# Editing a nanobody against a plant LYR motif protein

The target is an LYR motif containing domain-containing protein from Spermatophyta.

Target sequence: MVKGLVWATAEDLARNRPAILSLYRQILRCLNSPKLPLTLAARLAKKGEARAIFLLASEERSLHNIADLMDAGEYTISLLQKGEVP

Starting nanobody, numbered sequentially along the chain: EVQLQASGGGFVQPGGSLRLSCAASGSISSVKYIGWFRQAPGKEREFVSAISLGSFGLSYYADSVKGRFTISRDNSKNTVYLQMNSLRAEDTATYYCAPPDRKRGYWEYDYWGQGTQVTVSS

Here is the predicted structure of the unmutated complex.
């Protein structure tokens, strides 16, 4: 039986960072959409929130938690593309 | 309800290469990532590599295989591959692929089915 959590190494984090950054950049790009019912101030606040989450995610070591964060990010993109703000 | 089948094992000389396949069927939409594990006779099963199945592929490797093994996926075929290069005798083991346990957030060994044997012999 394999027990315990599988943890990302520092090398894994470095290798995976471009993909995580790509997800983050896509969220920022979606937040610029004129379809969204956001003022400039609200749009900047949402971008700040996205940046804070990206910084936390870039240091996450639990494969399970990383997978949950990536899923949440992809879901957020799908909502923004429909003109919805999560 | 997801079913994973490992294949592609065999006998190889040290320094040789093999590519393992993990074919997925059934309820694969709920699987976040798939991992490779191995067990040599008389040893505990150990983590080898994992890959995420979302739009942004993330990869993970055990230190013992880093630089020699490469994990990849072909989502059109619902298949994950493990390319094993520069094989050594210590890589001899039965290799299994498995999804994480949804409830616990870690790997459960008990229901991985049969693995595929890799034997590296000088």
């Amino acid at each position: 039986m394999v027990k315990g959590l599988v943890w990302a190494t520092a090398e894994d984090l470095a290798r995976n960072r471009p993909a995580i950054l790509s997800l983050y950049r896509q969220i920022l790009r979606c937040l610029n959409s004129p379809k969204l019912p956001l003022t400039l101030a609200a749009r900047l606040a949402k971008k700040g929130e996205a940046r804070a989450i990206f910084l936390l995610a870039s240091e996450e070591r639990s494969l399970h938690n990383i997978a949950d964060l990536m899923d949440a990010g992809e879901y957020t993109i799908s909502l923004l593309q429909k003109g919805e703000v999560p | 309800e997801v079913q994973l089948q490992a294949s592609g094992g065999g006998f190889v000389q040290p320094g040789g290469s093999l590519r393992l396949s993990c074919a997925a069927s059934g309820s694969i939409s709920s699987v976040k990532y798939i991992g490779w594990f191995r067990q040599a006779p008389g040893k505990e099963r150990e983590f080898v590599s994992a890959i995420s199945l979302g739009s942004f592929g993330l990869s993970y490797y055990a230190d013992s295989v880093k630089g020699r093994f490469t994990i990849s996926r072909d989502n059109s075929k619902n298949t994950v591959y493990l390319q094993m290069n520069s094989l050594r005798a210590e890589d001899t083991a039965t290799y299994y692929c498995a999804p994480p346990d949804r409830k616990r957030g870690y790997w459960e060994y008990d229901y991985w089915g049969q693995g595929t044997q890799v034997t590296v012999s000088s």

Every structure and outcome here is a model's prediction, not an experimental measurement.

Mutant 1 changes the binder's glycine 105 to threonine and tyrosine 106 to phenylalanine. In CDR3, Gly105 grazes target Leu5 and His64, while Tyr106 rests on Gly4 and Leu5. Here's the deal: predicted binding is far worse. No reliable pose emerges, perhaps because position 105 has little room for a side chain.

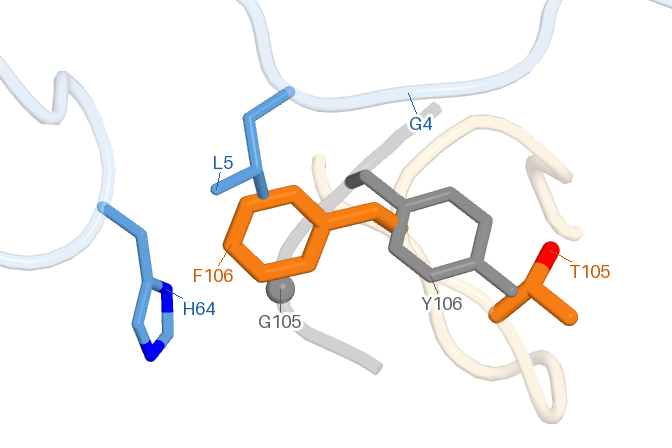
Thr105 and Phe106 overlaid on the earlier pose, with old side chains gray, new ones orange, and target Gly4, Leu5 and His64 blue. Each close-up shows one of several predicted models, with close polar atoms joined by dashes; only those that persist from model to model count as bonds in the text.

Mutant 2 changes glycine 54 to tyrosine and glycine 105 to leucine. Gly54, in CDR2, just reaches target Glu74. After these edits, the binder is expected to bind far more loosely. Again it cannot be placed confidently. Suspicion falls on losing Gly105, though neither mutant isolates that edit.

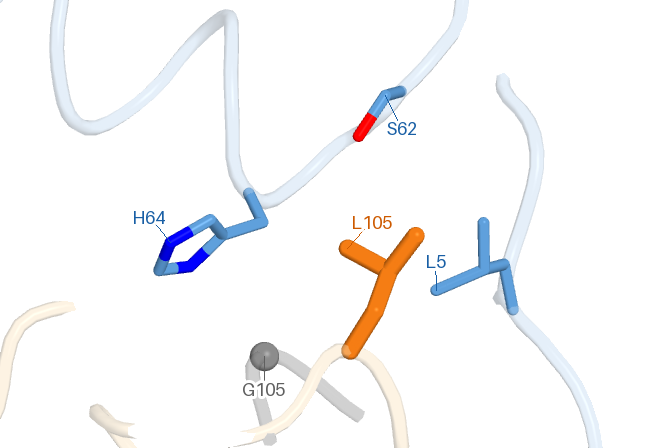
Glycine 105 to leucine, overlaid near target Leu5, Ser62 and His64.

Mutant 3 changes phenylalanine 56 to tyrosine and proline 100 to alanine. CDR2's Phe56 lies against target Ala19, Ser22, Leu23, Met70 and Glu74; CDR3's Pro100 has no lasting contact. Benchmarked against the start, this mutant ranks higher for predicted binding and becomes the baseline. Tyr56 covers the same patch, Ala100 brushes target His64, and binder Tyr33 gains a hydrogen bond to target Leu63's backbone. A hydroxyl may suit the patch's polar rim, or alanine may relax the loop.

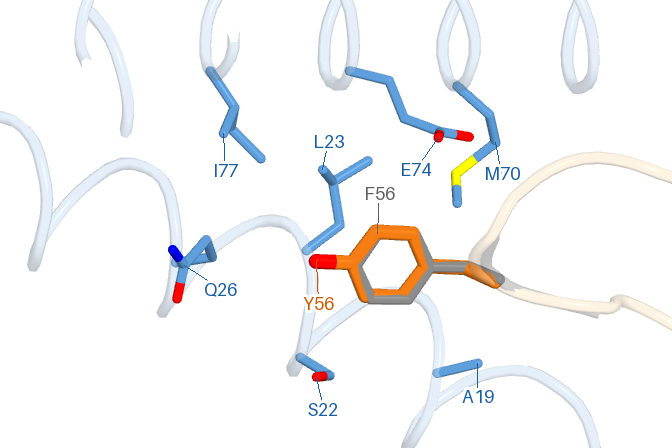
Phenylalanine 56 to tyrosine, among target Ala19, Leu23, Met70 and Glu74.

Mutant 4 changes lysine 32 to isoleucine, leucine 58 to glycine, serine 59 to arginine and glutamate 108 to aspartate. CDR1's Lys32 forms salt bridges with target Asp68 and Asp71. Leu58 meets target Asn16, Ile20 and Met70, Ser59 hydrogen-bonds to Arg15 and Asn16, and Glu108 is unengaged. With these edits, the target is predicted to find a looser partner. The binder docks differently, plausibly because charge pairing, packing and hydrogen bonds are disrupted together.

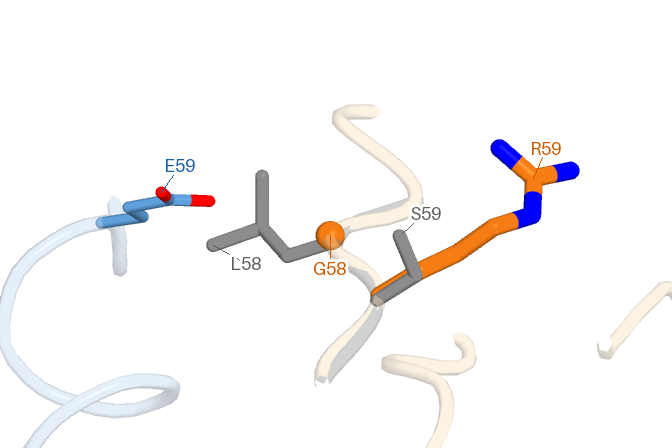
Leucine 58 to glycine and serine 59 to arginine, with target Glu59.

Mutant 5 changes tyrosine 106 to aspartate and tyrosine 109 to glutamate. In the baseline, Tyr106 leans on target Lys3 and Tyr109 has no stable partner. The computed effect on binding is roughly neutral, so the baseline stays. Neither acid engages the target, suggesting these rings contribute little here.

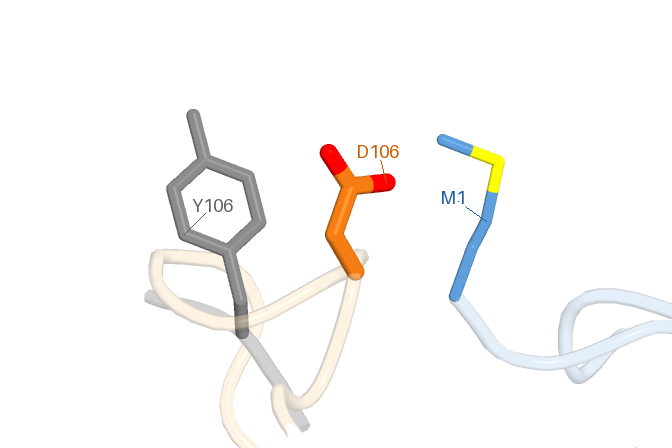
Tyrosine 106 to aspartate, with target Met1.

Mutant 6 changes lysine 32 to arginine and arginine 102 to glutamate. Lys32 touches target Ala67 and pairs with Asp68 and Asp71; CDR3's Arg102 skims Asp68. This one is predicted to bind better and becomes the baseline. Arg32 keeps the salt bridges, adding packing against target Asp68 and a hydrogen bond to Ala67's backbone, while Glu102 makes no lasting contact. Arginine's broad, hydrogen-donating tip may explain the gain, but the edits are not separated.

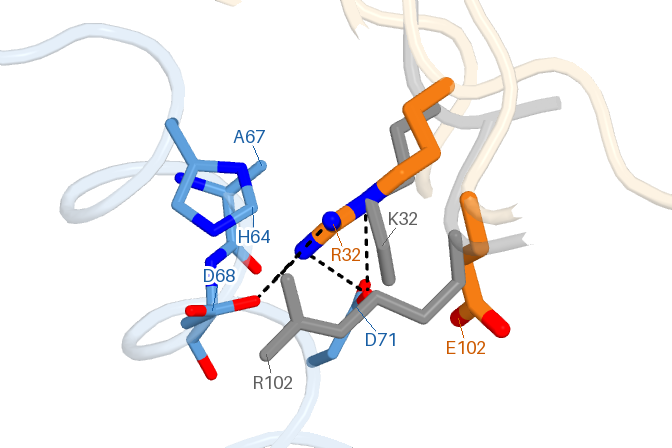
The new Arg32 and Glu102, with target Ala67, Asp68 and Asp71.

Mutant 7 changes tyrosine 106 to threonine and tyrosine 109 to histidine. Tyr106 now only grazes target Gly4, and Tyr109 remains unengaged. After these edits, the binder is expected to bind much as before, and neither is kept. The replacements find no steady partners, consistent with peripheral positions.

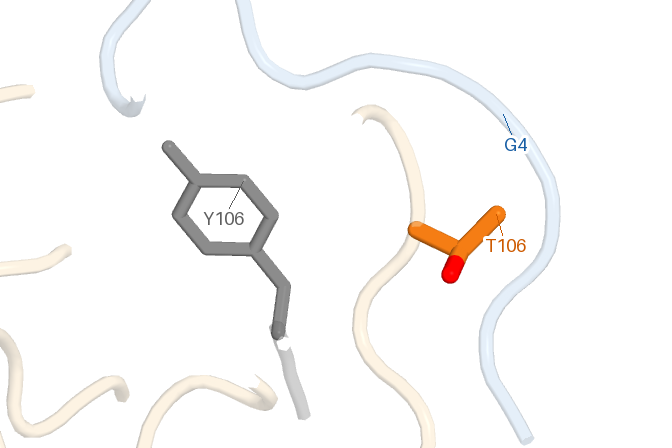
Tyrosine 106 to threonine, with target Gly4.

Mutant 8 changes arginine 32 to tyrosine, tyrosine 56 to phenylalanine, glutamate 102 to arginine and tyrosine 106 to leucine. Arg32 holds the target's aspartates and Tyr56 its Leu23 patch; the others make little contact. Against the baseline, it ranks about equally for predicted binding and is not adopted. Tyr32 hydrogen-bonds to target Asp68, Arg102 pairs with Asp71, and Leu106 meets Leu63 and His64. These gains may offset losing Arg32's salt bridges and ring contacts with target Ser22 and Glu74.

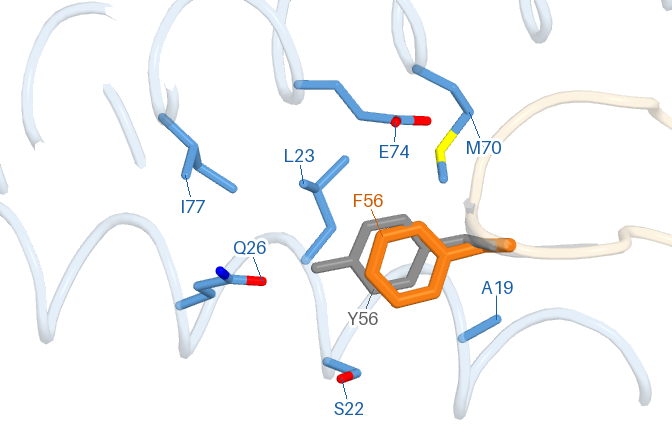
Tyrosine 56 to phenylalanine, beside target Ala19, Leu23 and Met70.

Mutant 9 changes arginine 32 to glutamine and tyrosine 56 to serine, at those same acidic and largely hydrophobic patches. With both built in, the target is expected to find a far looser partner. The model settles on no trustworthy pose. Removing the charge and the ring probably costs two anchors at once.

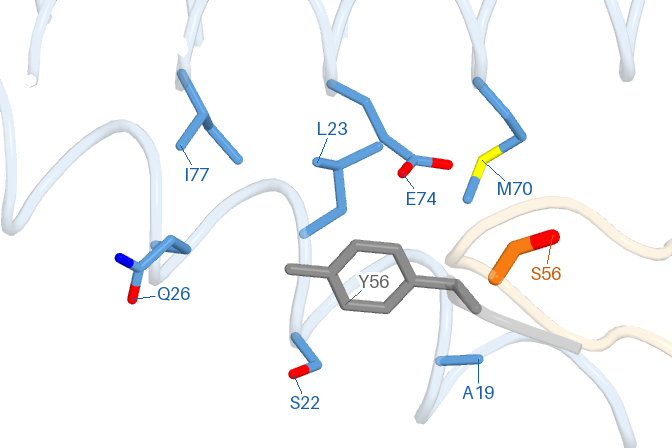
Tyrosine 56 to serine, overlaid near target Ala19, Leu23 and Met70.

Mutant 10 changes arginine 32 to lysine, tyrosine 56 to phenylalanine, alanine 100 to serine and glutamate 102 to arginine. Of these, only Arg32 and Tyr56 hold the target steadily. The predicted effect on binding is a reduction. Lys32 retains the salt bridges without the hydrogen bond to target Ala67, and Phe56 loses target Glu74. Unlike in mutant 8, Arg102 finds no partner, so the losses may go uncompensated.

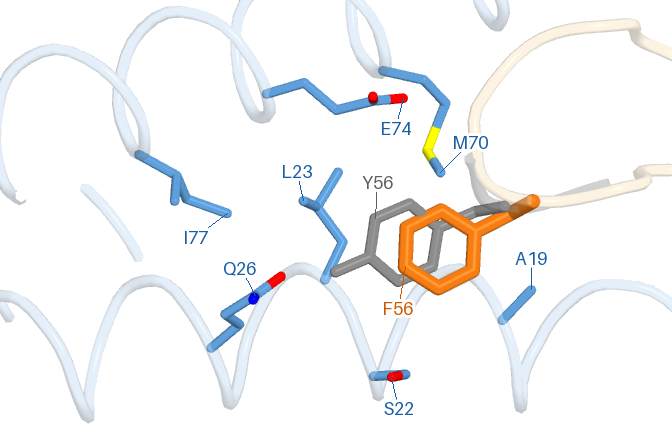
Tyrosine 56 to phenylalanine, with target Ser22, Met70 and Glu74.

Mutant 11 changes tyrosine 33 to proline, tyrosine 56 to asparagine, tyrosine 106 to aspartate and glutamate 108 to aspartate. CDR1's Tyr33 sits on target Leu63 and Ala67, Tyr56 covers its patch, and the others are peripheral. The modelled verdict: it binds far worse. The pose shifts, Pro33 merely brushes target Ala67, and Asn56 retains only Ala19. Lost packing at both sites is a likely cause.

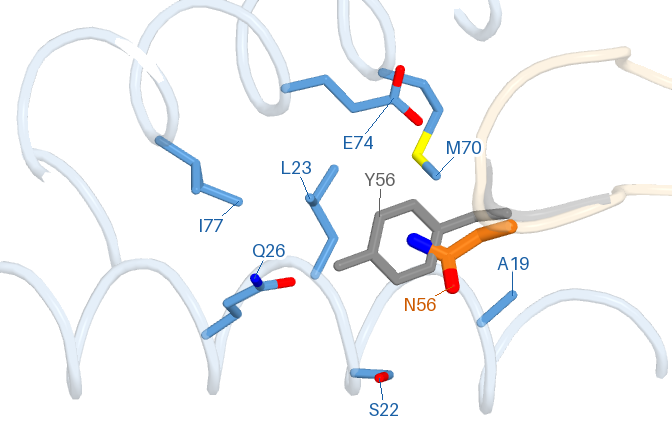
Tyrosine 56 to asparagine, with target Ala19, Leu23 and Met70.

Mutant 12 changes serine 55 to arginine and tyrosine 106 to glycine. Ser55 hydrogen-bonds to target Glu74 through backbone and side chain; Tyr106 skims target Gly4. Afterward, predicted binding is about as before, and the baseline stands. Arg55 only grazes target Gln26 and Glu74, and Gly106 is unengaged, so the serine's bonds appear dispensable.

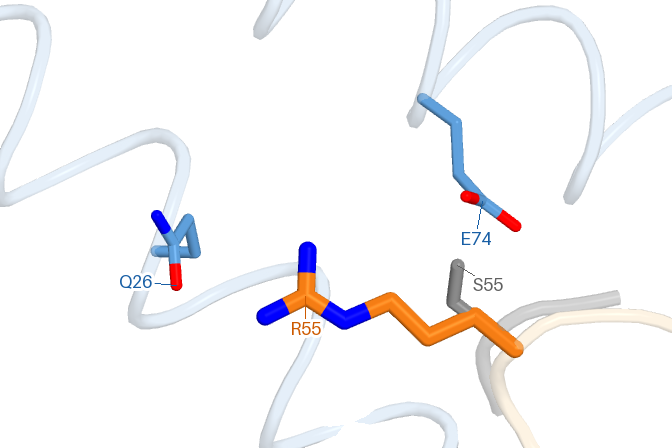
Serine 55 to arginine, near target Gln26 and Glu74.

Mutant 13 changes tyrosine 33 to tryptophan and serine 55 to arginine, replacing hydrogen-bond partners of target Leu63 and Glu74, respectively. Benchmarked against the baseline, it ranks far lower for predicted binding. Trp33 keeps target Ala67 but loses Leu63, and framework contacts with target Val6, Ala8 and Asp12 are lost. Since mutant 12 tolerates Arg55, tryptophan's bulk is the likelier problem.

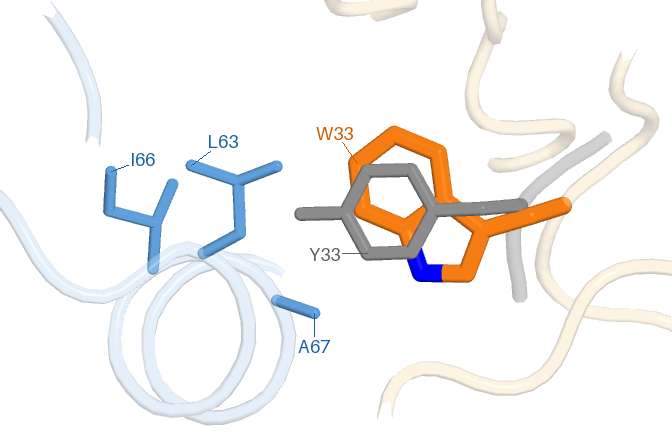
Tyrosine 33 to tryptophan, with target Leu63, Ile66 and Ala67.

Mutant 14 changes tyrosine 33 to isoleucine, serine 52 to valine, tyrosine 106 to threonine and glutamate 108 to serine. Tyr33 rests on target Leu63 and Ala67; the others, including CDR2's Ser52, touch little or nothing. With these edits, the target is predicted to find a tighter partner, which becomes the baseline. Ile33 and Val52 both press against target Leu63, and Val52 also reaches Ala67. Thr106 and Ser108 stay marginal. The two branched side chains may share this hydrophobic surface well, although no edit is isolated.

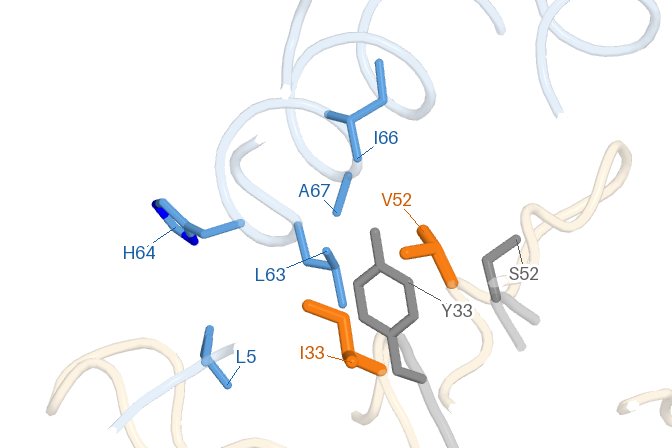
The new Ile33 and Val52, with target Leu63, Ile66 and Ala67.

Mutant 15 changes valine 52 to isoleucine and tyrosine 109 to phenylalanine. Val52 contacts target Leu63 and Ala67, and Tyr109 now hydrogen-bonds to target Val2's backbone. The computed effect on binding is a large reduction. The binder relocates, putting Ile52 on target Leu56 and Phe109 on Glu49, Ala52 and Ile53. Crowding at 52, the missing hydroxyl at 109, or both could be responsible.

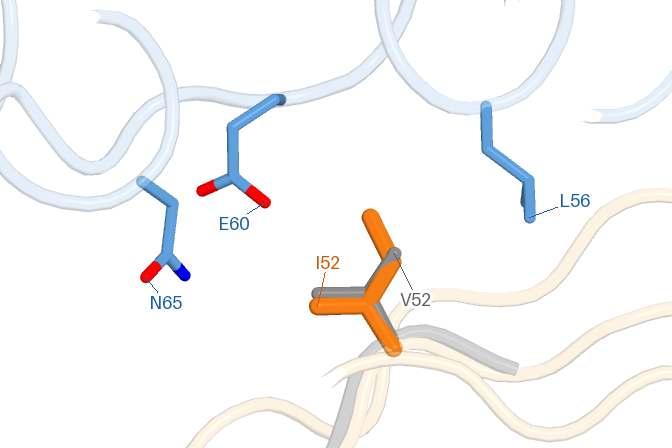
Valine 52 to isoleucine, with target Leu56, Glu60 and Asn65.

Mutant 16 changes isoleucine 33 to valine and threonine 106 to serine. Ile33 lies against target Leu63, while Thr106 brushes Gly4 and Leu5. Here the prediction is that it binds worse. Val33 scarcely reaches target Leu63, and binder Val52 loses its packing there too. Ser106's contacts are unchanged, so valine is probably too short at 33.

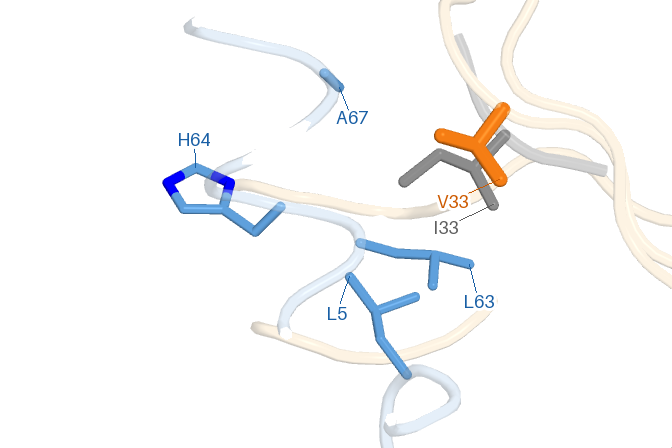
Isoleucine 33 to valine, near target Leu63 and Ala67.

The best design is mutant 14, predicted to bind far better than the start. It carries forward Arg32, Ile33, Val52, Tyr56, Ala100, Glu102, Thr106 and Ser108.

Final sequence: EVQLQASGGGFVQPGGSLRLSCAASGSISSVRIIGWFRQAPGKEREFVSAIVLGSYGLSYYADSVKGRFTISRDNSKNTVYLQMNSLRAEDTATYYCAPADEKRGTWSYDYWGQGTQVTVSS

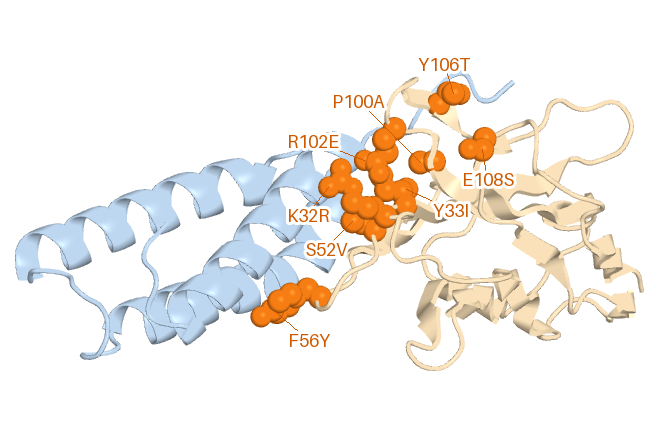
The final complex, with the target pale blue, the binder pale orange and changed side chains as orange spheres.

For this target, the predictions favor an aromatic ring, preferably tyrosine, at binder position 56 against target Ala19, Leu23 and Met70, and arginine at 32 facing target Asp68 and Asp71. Over target Leu63 and Ala67, they favor isoleucine at 33 with valine at 52. Unchanged binder residues 58 to 61 add packing and backbone hydrogen bonds around target Asp12, Arg15 and Asn16, while binder Gly105, Trp107 and Tyr109 hydrogen-bond to the target's N-terminal backbone.

Binder position 106 accepts many side chains. Judging from combined edits, the predictions disfavor replacing Gly105, putting small polar residues at 56, replacing Leu58 and Ser59 together, using proline, tryptophan or valine at 33, and enlarging Val52 while removing Tyr109's hydroxyl.